# Reading a nanobody interface around a strand phenylalanine in a Brix domain-containing protein

The residue that gives this site its character is a phenylalanine on a target strand, flanked by threonine and alanine, with lysines close by. A binder here has to cover a greasy patch while coping with a good deal of positive charge. The target is a Brix domain-containing protein from Candidatus Micrarchaeota, possibly only one domain of it, and the binder is a nanobody.

Target sequence: MYTTSRYASTETRELAKKMAKEKEEPYTARGKKTIDQLVDFARRKGEENITVVEEHEKKPTTFALIQIDELGRWKWKRG

Starting nanobody sequence: EVQLVESGGGLVQPGGSLRLSCAASGYTSSIDRTGWYRQAPGKGREFVAAIYLLDITSYADSVKGRFTISRDNSKNTVYLQMNSLRAEDTAVYYCAATRITSTITTYWGQGTQVTVSS

Predicted complex (target, then binder):
């Protein structure tokens, strides 16, 4: 599942949507969602990973991964 | 594994042009992003440009309008066309490829020197 960092620029949100479509994965807007809320949404969609498109100076520059286990516990993984 | 080899660096005068190549080999399927970074002496590595899935591109403000990133999938090669070069573009240019699966993996090339001098 794809989302962005909080307060992401239009460019970053559009990239996340396009990557989600290409990967045939859901996209959700970040908005004010907590990580726990993102994880609950991902699990309802049957997703075990959340790819977060992060920005620097309003440009999409990096990715972070939230990994979700069978018990719904989560951890960050950064590349 | 993925191996990246940069080429096309060299010495040019201000206002000149260079084309960098990043040739990928090994297991290159499902690469999500290929980007160029540069590092000048005594400075940190900075973002230059990236190409994503569906040929979506992003540029640092300092190079926008002068540099163009592109891809030839038949050659597993990403290019950086650098026009209107300036002295401040002098750096080692690194190629990086990112794959996103259940983890995030980034592969780096060894770099190619670009020198812009009179």
């Amino acid at each position: 599942m794809y989302t962005t960092s909080r307060y992401a620029s239009t460019e970053t949100r559009e990239l996340a949507k396009k990557m989600a479509k290409e990967k045939e994965e859901p996209y959700t807007a970040r908005g004010k969602k907590t990580i726990d809320q993102l994880v609950d949404f991902a699990r309802r969609k049957g997703e075990e990973n959340i790819t977060v498109v992060e920005e620097h100076e309003k440009k999409p520059t990096t990715f972070a991964l939230i990994q979700i286990d069978e018990l719904g516990r989560w951890k960050w993984k950064r590349g | 594994e993925v191996q990246l080899v940069e080429s096309g660096g060299g010495l040019v005068q201000p206002g000149g042009s260079l084309r960098l190549s990043c040739a990928a080999s090994g297991y290159t399927s499902s690469i999500d992003r290929t980007g160029w970074y540069r590092q000048a002496p005594g400075k940190g590595r900075e973002f230059v440009a990236a190409i994503y899935l569906l040929d979506i591109t992003s540029y640092a403000d300092s190079v926008k309008g002068r540099f163009t990133i592109s891809r030839d999938n038949s050659k597993n090669t990403v290019y950086l066309q650098m026009n209107s070069l300036r002295a401040e573009d002098t750096a080692v240019y690194y190629c990086a490829a990112t794959r996103i699966t259940s983890t995030i993996t980034t592969y780096w090339g060894q770099g190619t020197q670009v020198t812009v001098s009179s």

Numbers run sequentially along each chain, not by an antibody numbering scheme. Nobody has measured binding here: the structures and the verdicts below are all computed.

The phenylalanine is target Phe63. In the starting model, four binder residues lay against it: Arg33 (CDR1), Tyr52 (CDR2), and Ile100 and Ile104 (CDR3). Around them, binder Leu53 and Ile56 met the target helix carrying Leu15, Lys18 and Glu22. Binder Asp32 formed a salt bridge with target Lys23, and binder Asp61 formed one with target Lys59. Each step below was tried on the working design, meaning the best one so far.

## 1. R33Q with T103S

Arg33 in CDR1 hydrogen-bonded to the backbone of target Thr61 and lay against Phe63. Thr103 in CDR3 hydrogen-bonded to target Lys77. The pair of mutations was predicted to be tolerated, with no real change, so the working design stayed as it was. Gln33 kept both of Arg33's contacts, while Ser103 made only slight contact with Leu65 and Lys77. Glutamine is also polar, which probably let it stand in for arginine.

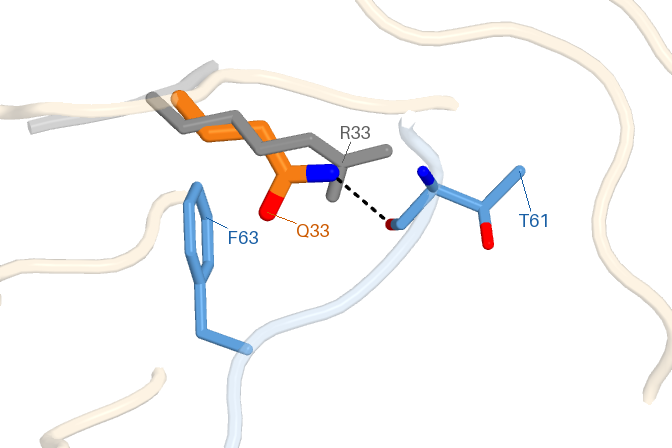
R33Q beside target Thr61 and Phe63, with the old side chain in gray, the new one in orange and target residues in blue. Here and below, any dashes link polar atoms that lie close in one sampled model; the discussion ignores those that don't recur across predictions.

## 2. R33T with L53I

The same arginine was changed again, this time alongside Leu53, a CDR2 residue resting on target Glu22. Predicted effect: tolerated, and the working design was not replaced. Thr33 still met Phe63 but lost the hydrogen bond to Thr61. Ile53 touched Lys18, Met19 and Glu22. Isoleucine is as greasy as leucine and similar in size, which may be why the helix accepted it.

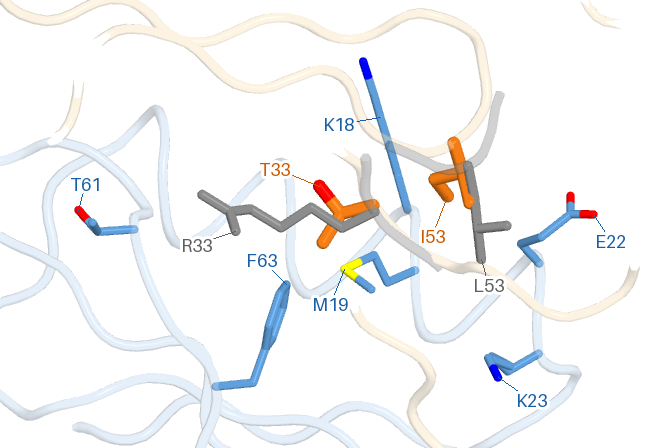
R33T and L53I, shown with target Lys18, Met19, Glu22, Lys23, Thr61 and Phe63.

## 3. T103Q

This mutation stood alone. Thr103 contacted target Lys77, partly through a hydrogen bond. Glutamine in its place was predicted to be tolerated, and the starting design remained the one to beat. Gln103 lost the lysine and only grazed Leu65 and Gln67. The likely reading is that the Lys77 hydrogen bond contributed little.

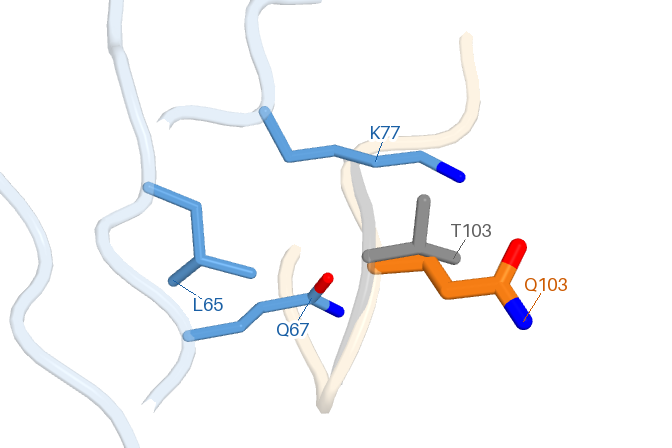
T103Q near target Leu65, Gln67 and Lys77.

## 4. S58N with I104L

Ser58 in CDR2 hydrogen-bonded to target Glu11. Ile104 in CDR3 covered Phe63, Ala64, Leu65 and Gly79. Changing both was again predicted to be tolerated, and neither mutation was kept. Asn58 turned to the Pro60 backbone for its hydrogen bond and also touched Lys59. Leu104 held the strand residues and exchanged Gly79 for Arg78. Both swaps preserved polarity, which probably explains the small effect.

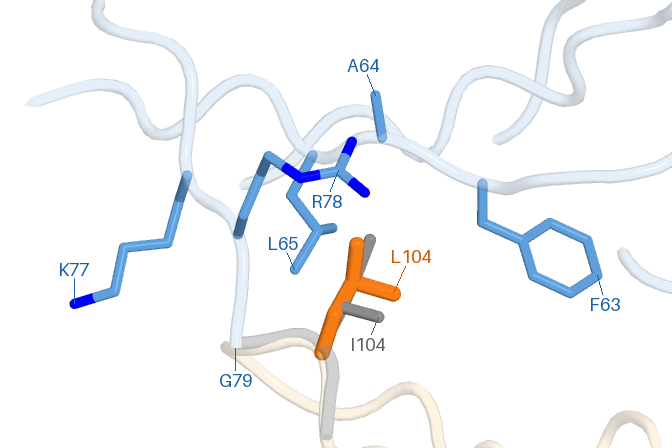
I104L against target Phe63, Ala64, Leu65, Lys77, Arg78 and Gly79.

## 5. Y59R with I100L

Tyr59, at the end of CDR2, made only slight contact with target Lys59. Ile100 in CDR3 sat on Thr51 and Phe63, and its backbone hydrogen-bonded to Lys23. The model called this pair tolerated as well, so the working design did not move. Arg59 came no closer to Lys59, as might be expected between two positive charges. Leu100 kept Thr51 and Phe63 but lost the backbone hydrogen bond, and the one from Thr103 to Lys77 also disappeared.

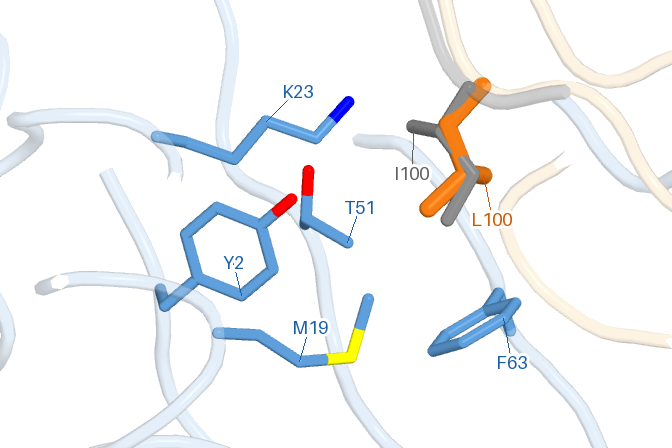
I100L with target Tyr2, Met19, Lys23, Thr51 and Phe63.

## 6. R33Q

Here the glutamine from the first step was tested by itself, replacing the arginine that bonded to the Thr61 backbone and covered Phe63. On its own it was predicted to be tolerated, and it was not carried forward. This time Gln33 kept Phe63 but not the hydrogen bond. Because that bond came and went between two models with similar verdicts, it was probably not decisive in this background.

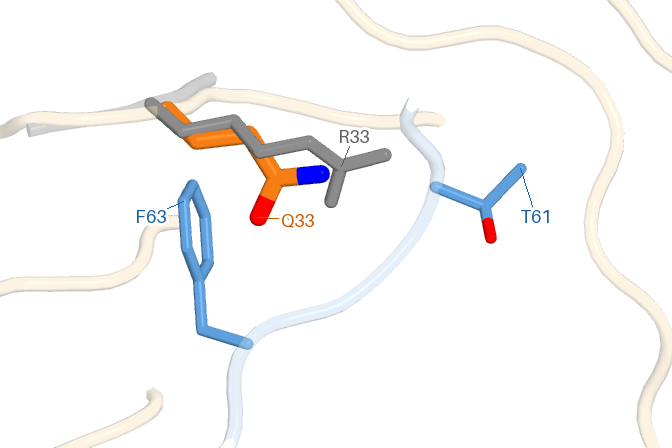
R33Q on its own, with target Thr61 and Phe63.

## 7. L53Y with I56L

Both mutations fell in CDR2, facing the target helix. Leu53 rested on Glu22, and Ile56 on Leu15 and Lys18. Together they were predicted to be damaging, and the working design was retained. The model did not place the altered complex reliably, so there are no new contacts to read. The bulkier, more polar tyrosine may have fitted poorly, but the two changes were never separated.

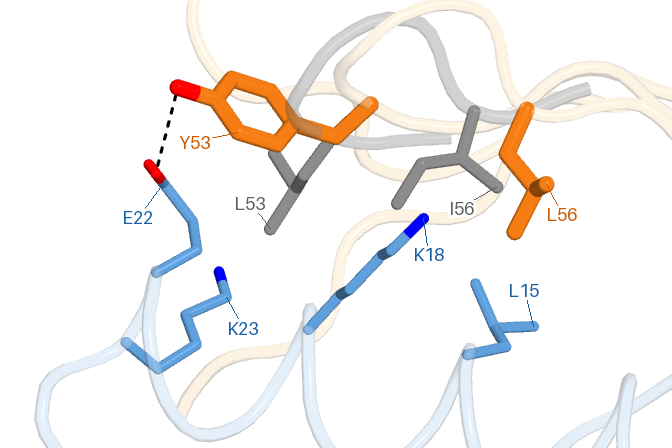
L53Y and I56L facing target Leu15, Lys18, Glu22 and Lys23.

## 8. D32S with S102G

Asp32 in CDR1 formed the salt bridge with target Lys23. Ser102 in CDR3 hydrogen-bonded through its backbone to Gln67. Replacing both was predicted to be damaging, and the design reverted. Again the complex had no trustworthy placement. Serine carries no charge to pair with Lys23, a plausible cause, though the glycine could equally have contributed.

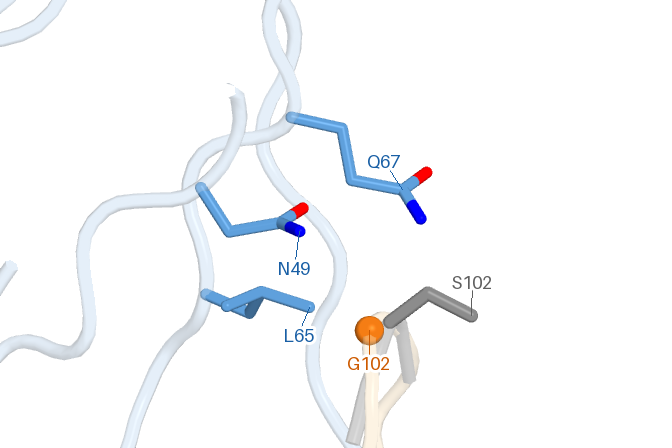
S102G near target Asn49, Leu65 and Gln67.

## 9. T103I with I104T

These neighbors in CDR3 in effect traded side chains. Thr103 had been bonded to Lys77, and Ile104 had covered Phe63, Ala64, Leu65 and Gly79. The prediction was damaging, so neither was kept. No dependable arrangement emerged from the model. Threonine is more polar than isoleucine and probably suits the greasy strand less well, but the share due to each mutation is unknown.

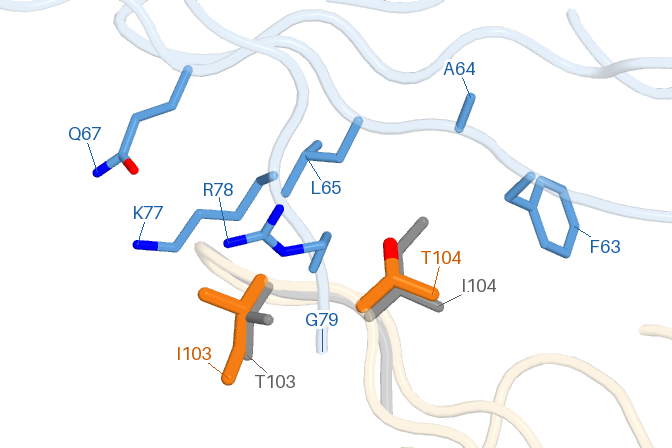
T103I and I104T by target Phe63, Ala64, Leu65, Gln67, Lys77, Arg78 and Gly79.

## 10. Y52F with T103S

Tyr52 in CDR2 lay over target Leu15 and Phe63 and hydrogen-bonded to the Pro60 backbone. Thr103 still contacted Lys77. This combination was predicted to be strongly advantageous, and both mutations entered the working design. Phe52 gave up the hydrogen bond but spread over Leu15, Pro60, Thr61 and Phe63, while Ser103 made only light contacts. Losing a polar hydroxyl in a greasy pocket may have helped. T103S had been part of a tolerated pair earlier, which hints at Y52F without proving it.

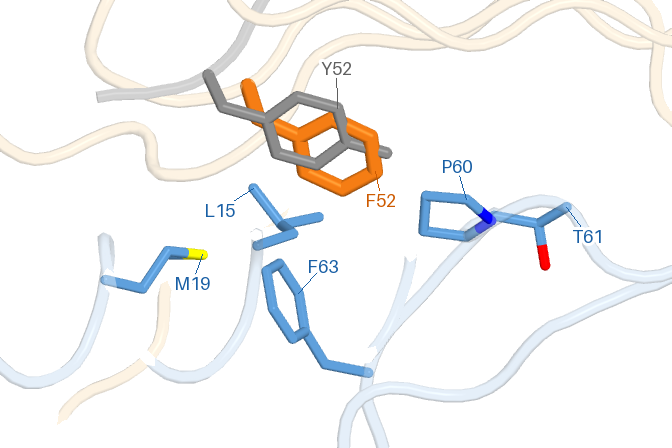
Y52F among target Leu15, Met19, Pro60, Thr61 and Phe63.

## 11. S103N

The new Ser103 only skimmed Leu65, Gln67 and Lys77. Asparagine there was predicted to be advantageous, a plain gain, and it joined the working design. Asn103 touched the same three residues just as lightly. Elsewhere, binder Asp61 now formed a salt bridge with Lys59. The local contacts do not explain the improvement.

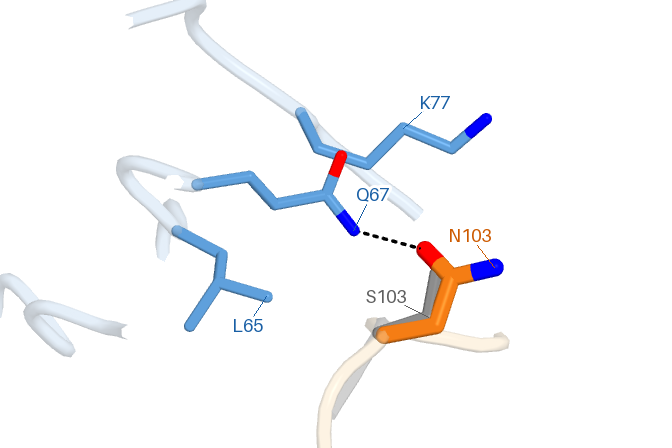
S103N beside target Leu65, Gln67 and Lys77.

## 12. L54W

Leu54 in CDR2 lightly touched target Lys18 and Glu22. Swapping in tryptophan was predicted to be damaging, and it was dropped. Trp54 made far more contact, reaching Leu15, Lys18, Met19 and Glu22, yet Ile56 lost both Leu15 and Lys18, and the Asp61–Lys59 salt bridge vanished. The large side chain probably displaced contacts that already worked.

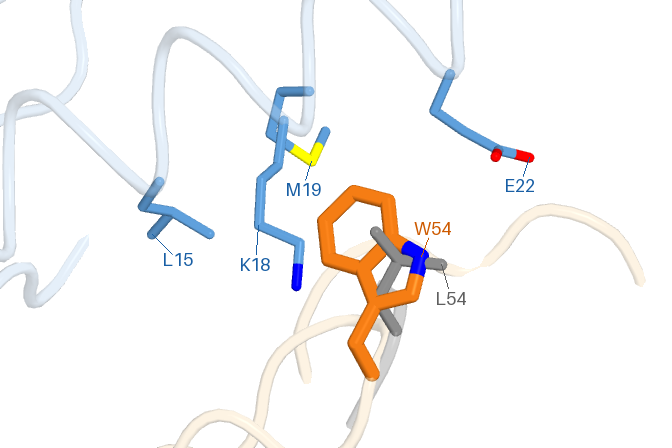
L54W over target Leu15, Lys18, Met19 and Glu22.

## 13. R33F with N103E

Arg33 held the Thr61 backbone and Phe63, and Asn103 lightly touched Leu65, Gln67 and Lys77. The two mutations together were predicted to be severely damaging, and the working design stood. Phe33 kept only Phe63, since its side chain cannot hydrogen-bond to Thr61. Glu103 no longer met Lys77, despite the opposite charges, and Asp61 lost its salt bridge. Which mutation did the harm is unresolved.

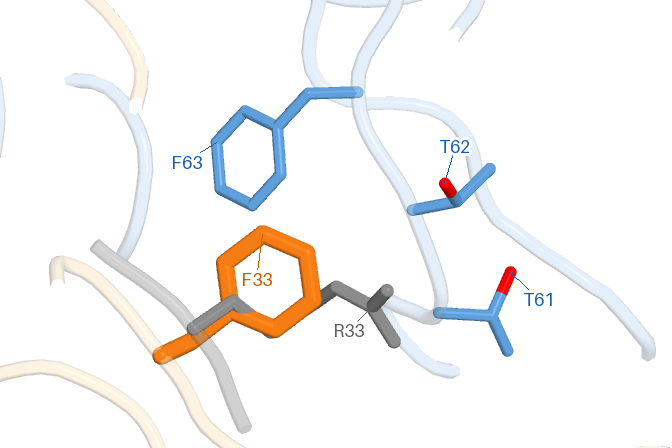
R33F near target Thr61, Thr62 and Phe63.

## 14. F52A

Phe52 covered Leu15, Pro60, Thr61 and Phe63. Cutting it back to alanine was predicted to be severely damaging, and the phenylalanine stayed. Ala52 kept just a faint contact with Leu15. New hydrogen bonds from Arg33 and Tyr37 to the target backbone did not compensate. As a lone mutation, this points to the lost aromatic surface as the likely cause.

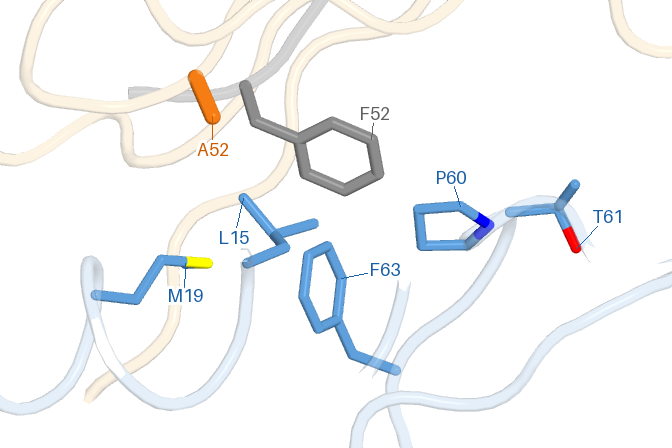
F52A with target Leu15, Met19, Pro60, Thr61 and Phe63.

## 15. R33Q with I100V

Arg33 bonded to the Thr61 backbone and lay on Phe63, while Ile100 covered Thr51 and Phe63. This pair was predicted to be advantageous, again a plain gain, and both mutations were carried forward. Gln33 kept the hydrogen bond and touched Thr62 as well as Phe63. The smaller Val100 let go of Thr51 but held Phe63. R33Q alone had been tolerated in the starting design, so the gain may depend on valine or on the new background.

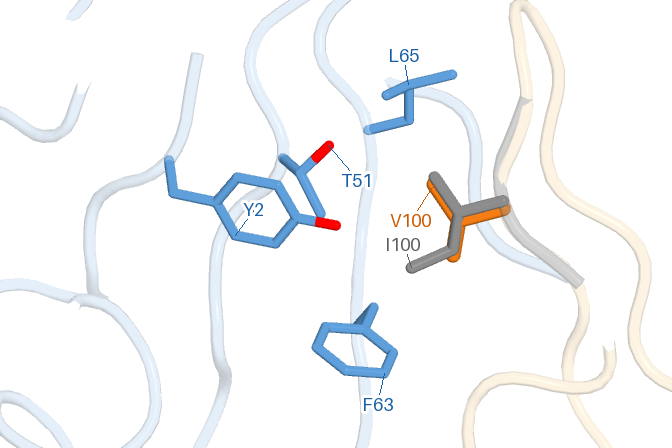
I100V near target Tyr2, Thr51, Phe63 and Leu65.

## 16. Q33R with F52Y

This step restored two starting residues. Gln33 was bonded to Thr61 and touched Thr62 and Phe63, and Phe52 covered Leu15, Pro60, Thr61 and Phe63. The double reversal was predicted to be severely damaging, and the working design was left intact. Tyr52 regained its hydrogen bond to the Pro60 backbone but lost its packing against Pro60 and Thr61. That fits a preference for the less polar ring, though Arg33 changed too.

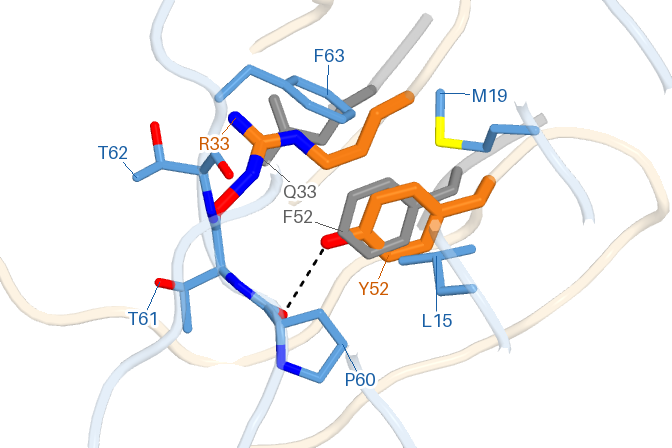
Q33R and F52Y with target Leu15, Met19, Pro60, Thr61, Thr62 and Phe63.

The best design overall was therefore the one reached with R33Q and I100V, which also carried Y52F and, at position 103, asparagine. It was predicted to be far better than the start.

Final nanobody sequence: EVQLVESGGGLVQPGGSLRLSCAASGYTSSIDQTGWYRQAPGKGREFVAAIFLLDITSYADSVKGRFTISRDNSKNTVYLQMNSLRAEDTAVYYCAATRVTSNITTYWGQGTQVTVSS

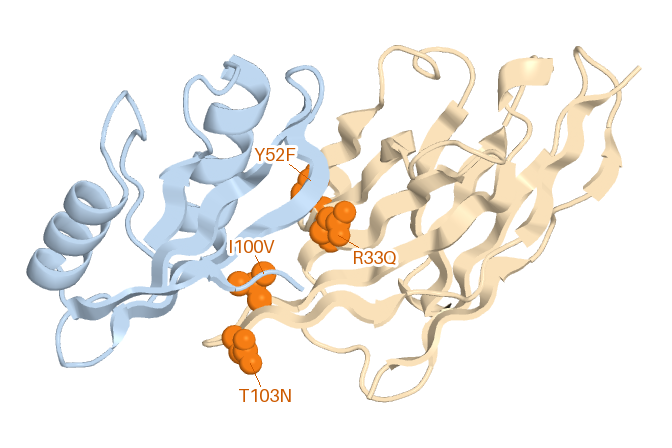
The whole final complex, with the target in pale blue, the binder in pale orange and the side chains that differ from the start as orange spheres.

## What this target wants from a binder

The predictions favor a greasy core over target Phe63. Position 52 carries the clearest lesson: a phenylalanine, reaching Leu15, Pro60 and Thr61 too. Alanine there was severely damaging on its own. Tyrosine looks inferior, although it was only ever compared alongside a second mutation.

Positions 100 and 104 suit aliphatic side chains. Valine or leucine could replace Ile100, and leucine could replace Ile104, while threonine at 104 appeared only in a damaging pair. Position 33 favors a polar side chain that can reach the Thr61 backbone, and glutamine did this well. Phenylalanine there is suspect but was not tested alone.

At position 103 a small polar residue is favored, asparagine most of all, for reasons the contacts do not show. Facing the helix, aliphatic residues at 53 and 56 are the safer choice, and tryptophan at 54 is best avoided. Finally, keeping Asp32 opposite Lys23 and Asp61 near Lys59 makes sense against such a basic surface, though neither was tested in isolation.